# Supplementary Note: Minibinder mutants against a Bro-N domain-containing protein from Nostocales

The target is a Bro-N domain-containing protein from Nostocales; the chain used here may be one domain of it.

Target sequence: MNNNQAKVYFEIHYESTVSDRTWYRIKRVIRESGLEINRENLQLIADLKRRNEYTKLSLGQVIYCYGQAQELSKKRVAFKGDVVYRELQKLCNYKAHRTTITRWFQTVPRSEGKYFDRDRCYKAEELVQVFAAACIYAQKQTANKLHTSRSH

Starting minibinder sequence: GEDSEEAKELVSKVIRALKKFPKDNDDREKFNSYARKAMQVVADVIGDPDLIGSLGSEVLKNPDDAGSEVIAALEAVFERLNEDQ

Folding the sequences together gives this model.
């Protein structure tokens, strides 16, 4: 896939166009985060940014969260639910309430088994988006704190 | 398989993106150019040069209407992928 095709592929999943300057920065930040420019990464990064537009997080912050989720998902073939819960606590810097953590399973797209079960084994590939959500939550909480501090 | 479901999802997303593209402005060539690039993206993902090649040949016959021809071609591809279960 050439550069122009990669840009269009990203834009299709992002559901919006980006300038050539923004596209250059997207590629640079992906590479600086140790990620390859490939269809899987472009699709998932675009989807994450689009779904989290309301947070006002930068593309760099979204790519960072995706990178953290990918690193974690590669450590095991599968995770038991109690391990998933502990990893979600770590990823959110222990800032999320227990009920928020369990609700992430209910709101993150998955094929089946929407309810969290700490005794079930989850395949690593189905957890990337859940892990990314926890990391995005931590980034959002940091941004909100800085905003509130600045107003006083 | 799973490649077929991925291809169907991409084709659907591309069709929607092209249908939402502003067509009533003075940028008809901008729409046509974007549509040609989007068709190449689909071709790269599907990896079936005969399927995309035959549909692409029809688009090239009408370059001033390339955008609408790409949409029609991709709709035909989507129908074909659905029939393959």
């Amino acid at each position: 896939m050439n550069n122009n095709q990669a840009k269009v592929y990203f834009e299709i999943h992002y559901e919006s166009t980006v300038s050539d300057r923004t596209w250059y920065r997207i590629k640079r930040v992906i590479r600086e985060s140790g990620l390859e420019i490939n269809r899987e990464n472009l699709q998932l990064i675009a989807d994450l940014k689009r779904r989290n537009e309301y947070t006002k997080l930068s593309l760099g912050q979204v790519i960072y969260c995706y990178g953290q989720a990918q690193e974690l998902s590669k450590k095991r073939v599968a995770f038991k639910g109690d391990v998933v819960y502990r990893e979600l606590q770590k990823l959110c810097n222990y800032k999320a309430h227990r009920t928020t953590i369990t609700r992430w399973f209910q709101t993150v797209p998955r094929s089946e088994g929407k309810y969290f079960d700490r005794d079930r084994c989850y395949k690593a590939e189905e957890l990337v988006q859940v892990f990314a959500a926890a990391c995005i939550y931590a980034q959002k909480q940091t941004a909100n704190k800085l905003h509130t501090s600045r107003s006083h | 398989g799973e490649d077929s479901e991925e291809a169907k999802e991409l084709v659907s997303k591309v069709i929607r993106a092209l249908k939402k593209f502003p067509k009533d402005n003075d940028d008809r060539e901008k729409f046509n150019s974007y549509a040609r690039k989007a068709m190449q993206v689909v071709a790269d993902v599907i990896g079936d040069p005969d399927l995309i090649g035959s549909l692409g040949s029809e688009v090239l016959k009408n370059p001033d209407d390339a955008g609408s021809e790409v949409i029609a071609a991709l709709e035909a591809v989507f129908e074909r992928l659905n029939e393959d279960q």

All structures and binding outcomes below are computed from models of the binder–target complex; none is a measurement.

## Gln40Asn/Leu74Phe

The first parent is the starting design. Its Gln40, on helix 2, packs against target Gln5. Leu74, on helix 4, has no steady contact with the target. The mutant shortens the first side chain by one carbon and makes the second aromatic.

Predicted affinity increases, and the mutant becomes the new parent. Asn40 now only grazes target Gln5, and Phe74 still makes no steady contact. The visible gains are elsewhere: binder Glu6 hydrogen-bonds to target Tyr9 and forms a salt bridge with target Arg39, while binder Tyr34 loses its packing on target Val8 and its hydrogen bond to target Glu11. The new pairing of opposite charges may help, but neither change can be credited on its own.

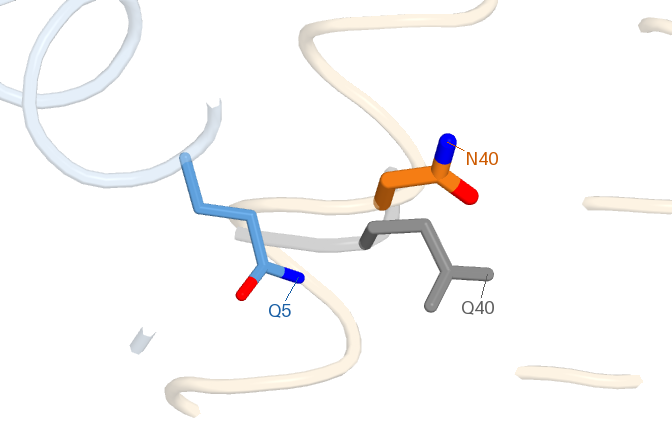
Close-up of Gln40Asn, with the old side chain in gray, the new one in orange and target Gln5 in blue. Each close-up shows one of several predicted models, with close polar atoms joined by dashes; the discussion ignores those that don't recur across predictions.

## Asn40Ser/Val41Leu

Both changes fall on helix 2. In the parent, Asn40 grazes target Gln5, while Val41 packs on target Gln5, Val8, Tyr9 and Ile12. Serine is smaller than asparagine; leucine is larger than valine.

The modelled interface deteriorates sharply, so the parent stays. The model finds no placement it can trust, leaving no new contacts to read. One possible reason is that the bulkier leucine fits poorly among the four target residues that valine touches, though the serine change could also contribute.

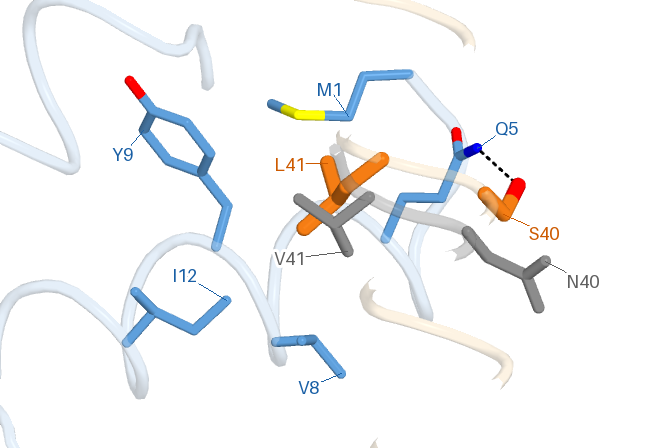
Close-up of Val41Leu and Asn40Ser, with target Met1, Gln5, Val8, Tyr9 and Ile12.

## Glu6Lys/Lys20Arg/Tyr34Glu

Glu6, on helix 1, hydrogen-bonds to target Tyr9 and pairs with target Arg39. Lys20, near the end of the same helix, lightly touches target Glu15, and Tyr34, on helix 2, lightly touches target Ile12. The mutant reverses the charge at position 6, keeps it at position 20 and introduces an acid at position 34.

The modelled interaction becomes far weaker, and the parent is kept. No reliable pose emerges. Lys6 would bring a positive charge towards target Arg39, replacing an attraction with a likely repulsion, but the three changes are not separated.

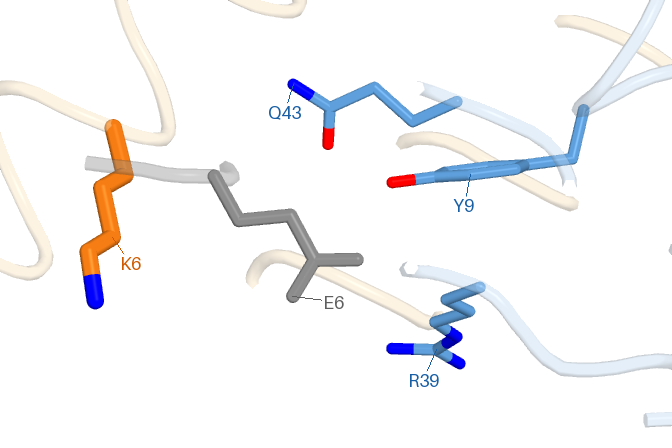
Close-up of Glu6Lys, with target Tyr9, Arg39 and Gln43.

## Ala17Val/Ala38Val

Two alanines become valines. Ala17, on helix 1, has no steady contact with the target; Ala38, on helix 2, only brushes target Ile12.

The modelled interface improves, and this mutant becomes the parent. The binder shifts its pose. Val17 packs on target Ile12, Glu15 and Ser16, and Val38 packs on target Val8 and Ile12. Binder Lys13 and Arg16 now pack on target Glu15, and the Lys20 side chain hydrogen-bonds to the backbone of Glu15. The shift costs binder Glu6 its contacts with target Tyr9 and Arg39. The likely benefit is added nonpolar surface against Ile12, although the two valines are tested only together.

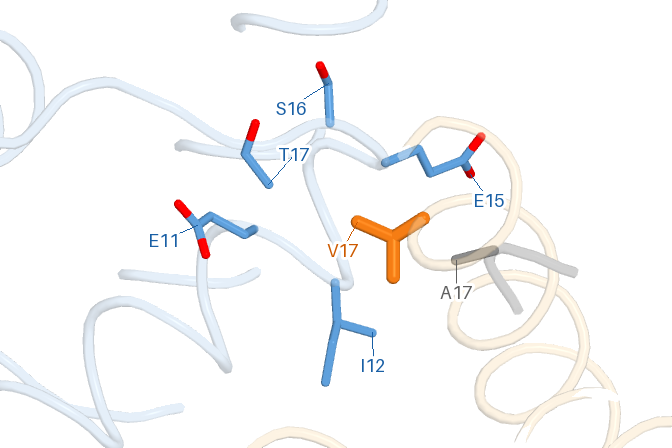
Close-up of Ala17Val, with target Glu11, Ile12, Glu15, Ser16 and Thr17.

## Leu10Val/Val17Ala/Tyr34Asn

Leu10, on helix 1, lightly touches target Ile12 and His13. Val17 packs on target Ile12, Glu15 and Ser16. Tyr34 now hydrogen-bonds to target Glu11 and packs on Glu11 and Thr17. All three side chains become smaller.

Predicted affinity drops by a large margin; the parent remains. The modelled complex is too uncertain to show what the new residues touch. Losing side-chain bulk at three contacting positions is a plausible cause, with no way to rank them.

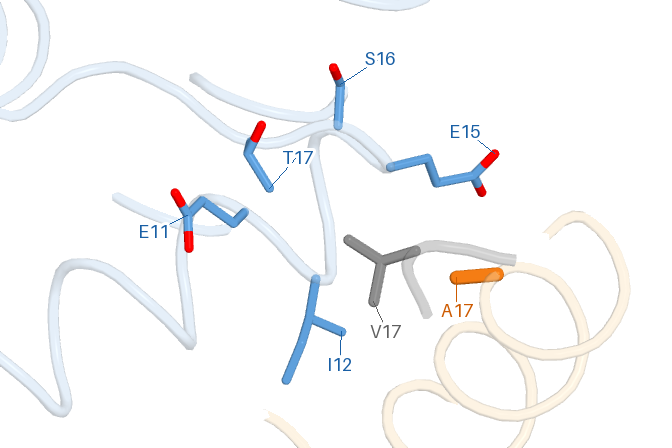
Close-up of Val17Ala, with target Glu11, Ile12, Glu15, Ser16 and Thr17.

## Lys13Glu/Lys20Met/Val41Ala

Lys13, on helix 1, packs on target Ile12, His13 and Glu15, hydrogen-bonds to target His13 and forms a salt bridge with target Asp47, despite the like charge of target Arg50 nearby. Lys20 holds the backbone of target Glu15 through a hydrogen bond, and Val41 packs on target Gln5, Val8 and Tyr9. The mutant replaces these with an acid, a nonpolar side chain and a smaller one.

The modelled interface deteriorates badly, and the parent carries on. Again the model offers no dependable arrangement. A negative charge at position 13 would probably be repelled by target Asp47, but the other two changes also put contacts at risk.

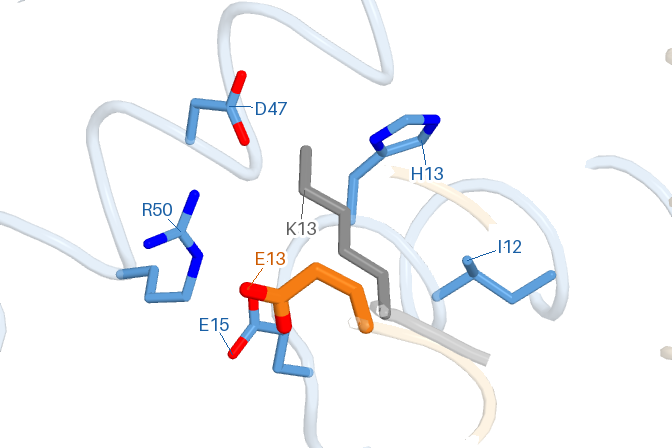
Close-up of Lys13Glu, laid onto the earlier design's pose, with target Ile12, His13, Glu15, Asp47 and Arg50.

## Lys13Asp/Lys37His

Lys13 has the same contacts as before. Lys37, on helix 2, just reaches target Val8. Here the first lysine becomes a short acid and the second becomes histidine.

The modelled interaction weakens greatly, so the parent is unchanged. The pose is not resolved with confidence. As with glutamate, aspartate at position 13 would exchange the attraction to target Asp47 for likely repulsion; the share due to His37 is unknown.

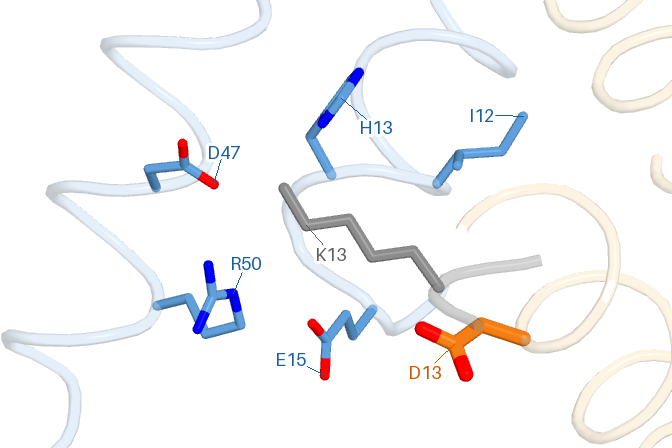
Close-up of Lys13Asp, laid onto the earlier design's pose, with target Ile12, His13, Glu15, Asp47 and Arg50.

## Val14Ala/Lys37Gln/Glu83Ala

Val14, on helix 1, packs on target Ile12. Lys37 touches target Val8 only lightly, and Glu83, on helix 4, has no steady contact with the target. The mutant trims position 14 and removes a charge from each of the other two.

Predicted affinity increases, and this mutant is the new parent. Ala14 merely grazes target Ile12, but Gln37 hydrogen-bonds to target Asn4. Binder Val41 adds packing on Ile12 and binder Asp44 regains a salt bridge with target Arg39, while Val38 lets go of target Val8. A neutral, polar side chain seems to suit the neighbourhood of Asn4, though the gain belongs to the set of three.

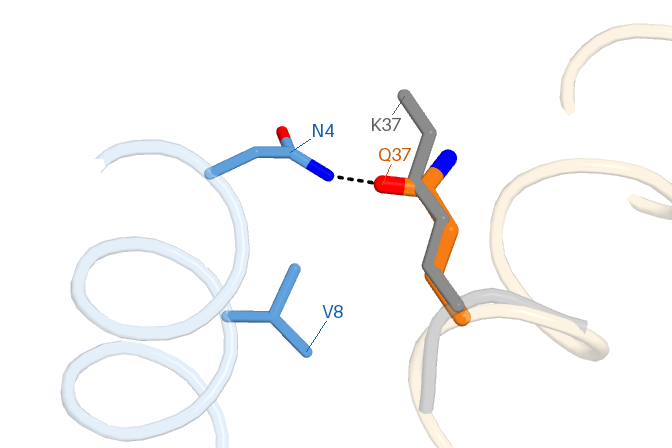
Close-up of Lys37Gln, with target Asn4 and Val8.

## Leu10Ile/Arg16His/Tyr34Leu

Leu10 lightly touches target Ile12 and His13. Arg16, on helix 1, packs on target Glu15 and pairs with its charge. Tyr34 hydrogen-bonds to target Glu11 and packs on Glu11 and Thr17.

The modelled interface deteriorates, and the parent stays in place. Ile10 keeps the same light contacts. His16 still packs on target Glu15 but loses the salt bridge; Leu34 keeps only Thr17. Binder Gln37 and Val38 both gain packing on target Val8, which does not make up the difference. The loss of polar and charged partners at positions 16 and 34 probably matters.

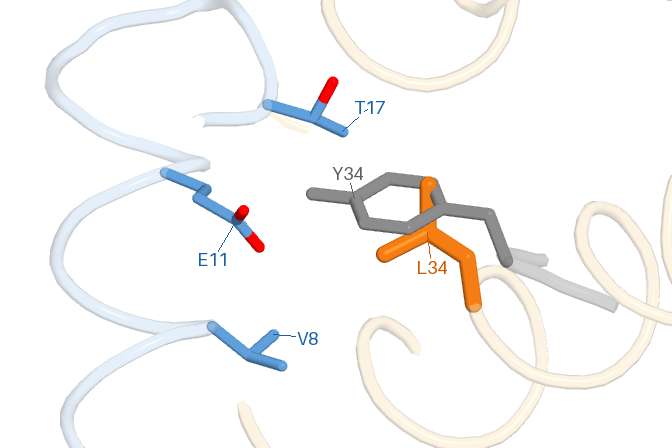
Close-up of Tyr34Leu, with target Val8, Glu11 and Thr17.

## Tyr34Ile/Val41Thr

Both positions are on helix 2. Tyr34 engages target Glu11 and Thr17, as above, and Val41 packs on target Gln5, Val8, Tyr9 and Ile12.

The modelled interaction gets weaker, so the parent is retained. Ile34 only skims target Val8 and Glu11, without a hydrogen bond. Thr41 keeps Val8, Tyr9 and Ile12 but drops Gln5, and binder Val38 picks up Val8. Isoleucine cannot replace the tyrosine's polar group, which may explain part of the loss.

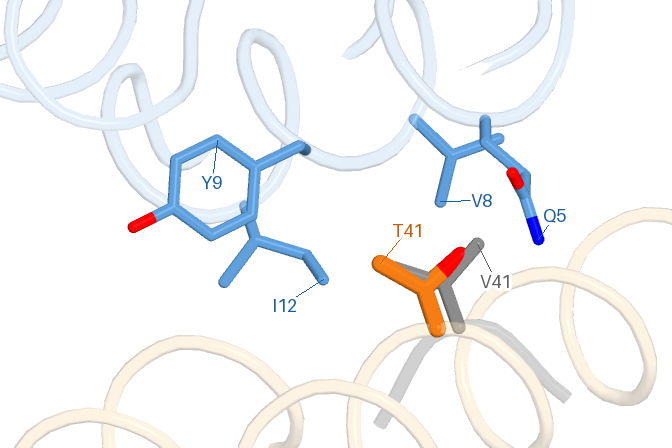
Close-up of Val41Thr, with target Gln5, Val8, Tyr9 and Ile12.

## Lys13Glu/Phe21Tyr/Val42Phe

Lys13 keeps its packing, its hydrogen bond to target His13 and its salt bridge with target Asp47. Phe21, in a loop, packs on target Thr17, and Val42, on helix 2, brushes target Ile12.

Predicted affinity decreases strongly; the parent holds. This time the contacts can be read. Glu13 still packs on target Ile12 and Glu15 and hydrogen-bonds to His13, but its charge now sits close to the like charges of Glu15 and Asp47. Tyr21 packs on Thr17 as before, Phe42 has no steady contact, and binder Gln37 loses target Asn4. Charge repulsion at position 13 is the most readable cause.

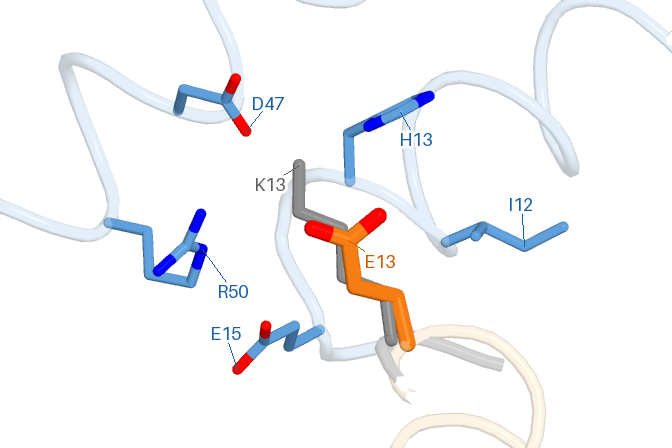
Close-up of Lys13Glu, with target Ile12, His13, Glu15, Asp47 and Arg50.

## Arg16Pro/Gln37Glu

Arg16 packs on target Glu15 and forms a salt bridge with it. Gln37 hydrogen-bonds to target Asn4.

The modelled interface deteriorates severely, leaving the parent as it was. Pro16 scarcely meets target Glu15, and Glu37 grazes target Val8 in place of bonding to Asn4. Binder Asp44 loses its salt bridge with target Arg39, though binder Val45 packs there instead. Proline generally disrupts helices, so placing it in helix 1 may do damage beyond the lost charge pair.

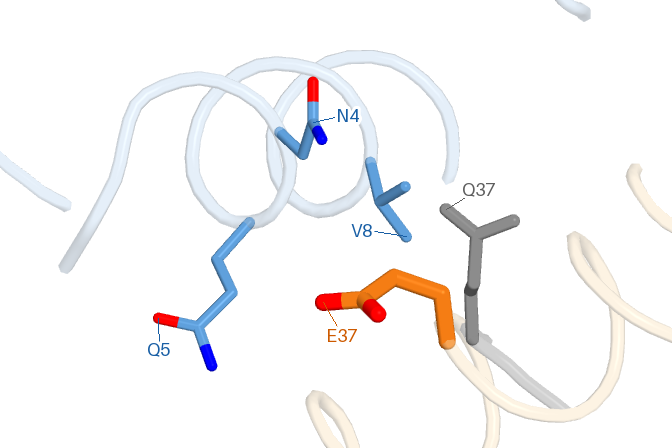
Close-up of Gln37Glu, with target Asn4, Gln5 and Val8.

## Lys13Phe/Arg16Lys

Lys13 and Arg16 are the two basic residues of helix 1 that pair with target Asp47 and Glu15 respectively. One becomes aromatic; the other keeps its positive charge.

The modelled interaction becomes weaker, and the parent stands. Phe13 packs on target Ile12, His13, Glu15 and Arg50 but has neither the hydrogen bond nor the salt bridge. Lys16 preserves both the packing and the charge pair with Glu15, and binder Lys20 adds packing there. Packing alone apparently does not replace the charge at position 13.

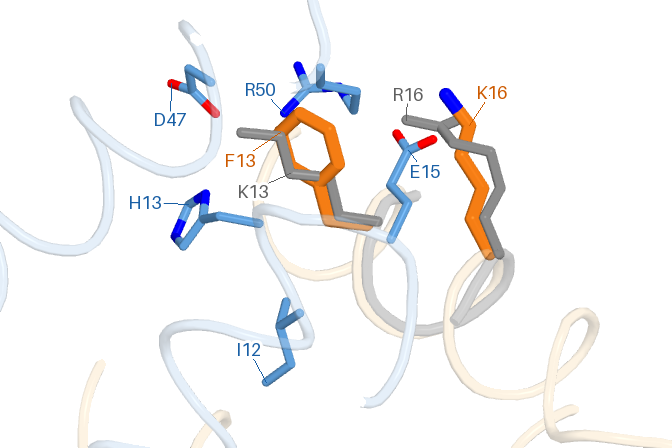
Close-up of Lys13Phe and Arg16Lys, with target Ile12, His13, Glu15, Asp47 and Arg50.

## Leu10Ala/Tyr34Arg

Leu10 makes its light contacts with target Ile12 and His13, and Tyr34 its hydrogen bond and packing at target Glu11, with Thr17 alongside.

Predicted affinity falls steeply, and the parent is not replaced. Ala10 reaches only Ile12. Arg34 forms a salt bridge with target Glu11 but lies near the like charge of target Lys7, and its packing is gone. Binder Val17 loses target Ser16, and binder Gln37 loses target Asn4. The repulsion from Lys7 may offset the new salt bridge.

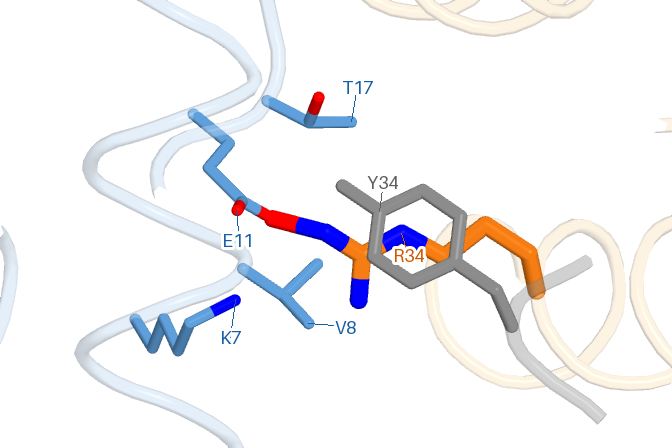
Close-up of Tyr34Arg, with target Lys7, Val8, Glu11 and Thr17.

## Val17His/Tyr34His

Val17 packs on target Ile12, Glu15 and Ser16; Tyr34 contacts target Glu11 and Thr17. Both become histidine.

The modelled interface deteriorates, and the parent is kept. His17 actually gains contacts: its side chain hydrogen-bonds to the backbone of target Glu11 and Ser16, and it packs on both as well as on Ile12, Glu15 and Thr17. Binder Val45 also packs on target Arg39. His34, by contrast, only skims Val8, Glu11 and Thr17. That thinner contact may contribute, but the contacts as a whole do not explain the result.

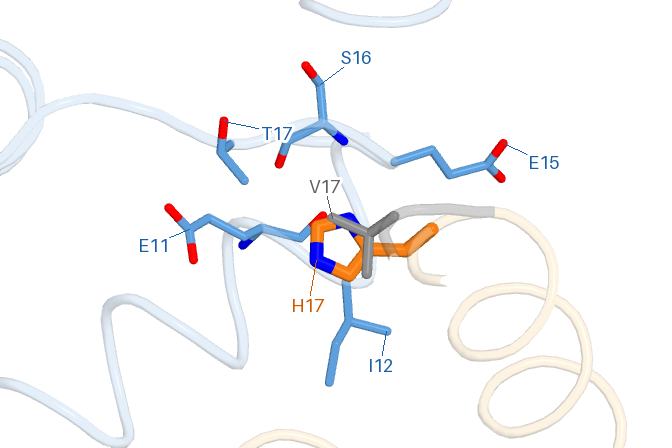
Close-up of Val17His, with target Glu11, Ile12, Glu15, Ser16 and Thr17.

## Ala14Lys/Arg16Lys

Ala14 grazes target Ile12, and Arg16 packs on and pairs with target Glu15. Both become lysine.

The modelled interaction is much weaker, so the parent remains. No trustworthy pose is available. A long, charged side chain at position 14 probably sits badly beside nonpolar Ile12, though the change at position 16 is not ruled out.

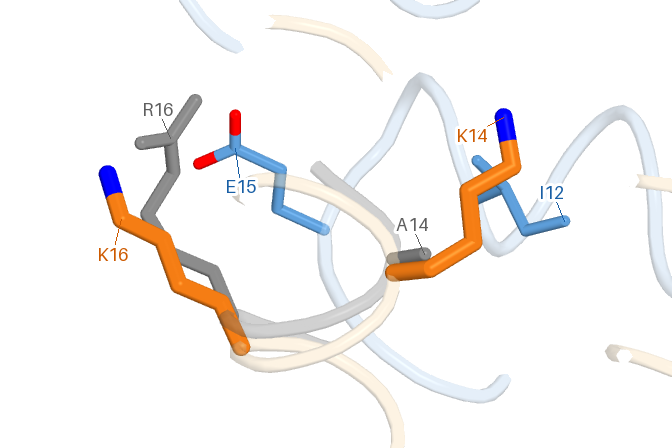
Close-up of Arg16Lys and Ala14Lys, with target Ile12 and Glu15.

## Leu10Ile/Lys13Asp/Phe21Ile

Leu10 touches target Ile12 and His13 lightly, Lys13 holds His13 and Asp47, and Phe21 packs on target Thr17. The mutant reshapes the first, reverses the charge of the second and removes the aromatic ring of the third.

Predicted affinity decreases markedly, and the parent is unchanged. The model cannot place this mutant confidently. Asp13 would again face target Asp47 with a like charge, a likely but not isolated cause.

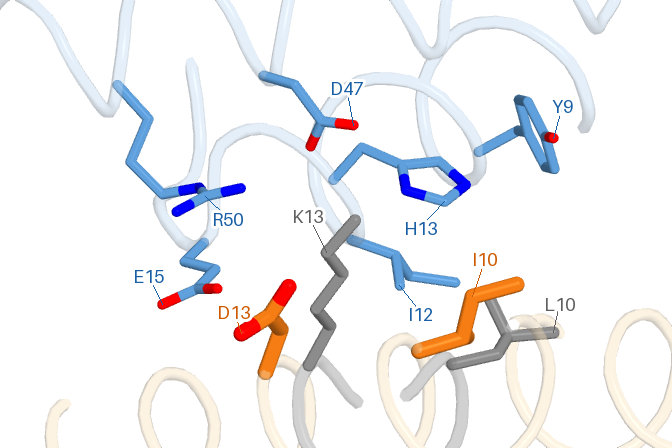
Close-up of Lys13Asp and Leu10Ile, laid onto the earlier design's pose, with target Tyr9, Ile12, His13, Glu15, Asp47 and Arg50.

## Best design

The best design overall is the Val14Ala/Lys37Gln/Glu83Ala mutant, which also carries Gln40Asn, Leu74Phe, Ala17Val and Ala38Val. Its predicted affinity is far higher than that of the starting design.

Best minibinder sequence: GEDSEEAKELVSKAIRVLKKFPKDNDDREKFNSYARQVMNVVADVIGDPDLIGSLGSEVLKNPDDAGSEVIAAFEAVFERLNADQ

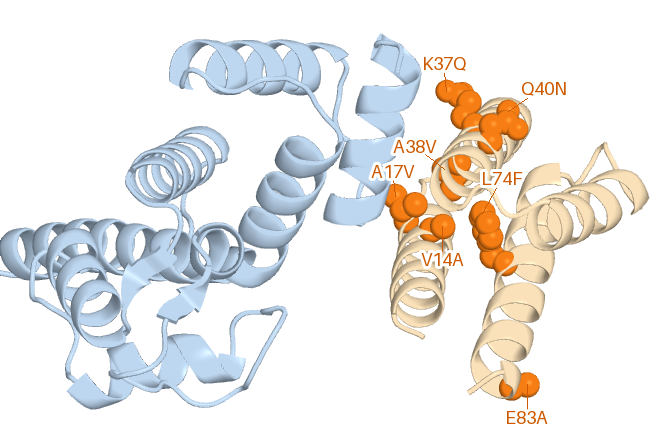
The whole complex, with the target in pale blue, the binder in pale orange and the side chains that differ from the starting design as orange spheres.

## What this target wants from a binder

The predictions favor a binder whose helices 1 and 2 carry the interface. On helix 1, position 13 calls for a positive charge near target Asp47: acids there always accompany large losses, and phenylalanine a plain one. Position 16 favors a basic residue facing target Glu15. Arginine is kept throughout; lysine preserves the contacts in one mutant, but both mutants that carry it score worse alongside other changes. Position 17 favors valine against target Ile12, and position 14 seems to tolerate a small residue better than a charged one.

On helix 2, position 34 favors tyrosine, which combines a hydrogen bond to target Glu11 with packing on Thr17; none of its six replacements appears in an improved mutant. Position 41 favors valine over larger, smaller or more polar side chains, and position 37 favors neutral, polar glutamine near target Asn4. Valine at position 38 adds nonpolar contact with Ile12.

What to avoid is negative charge near target Glu15 and Asp47, proline within helix 1, and the loss of several contacting side chains at once. Because every mutant combines changes, these preferences are inferences about positions, not isolated effects.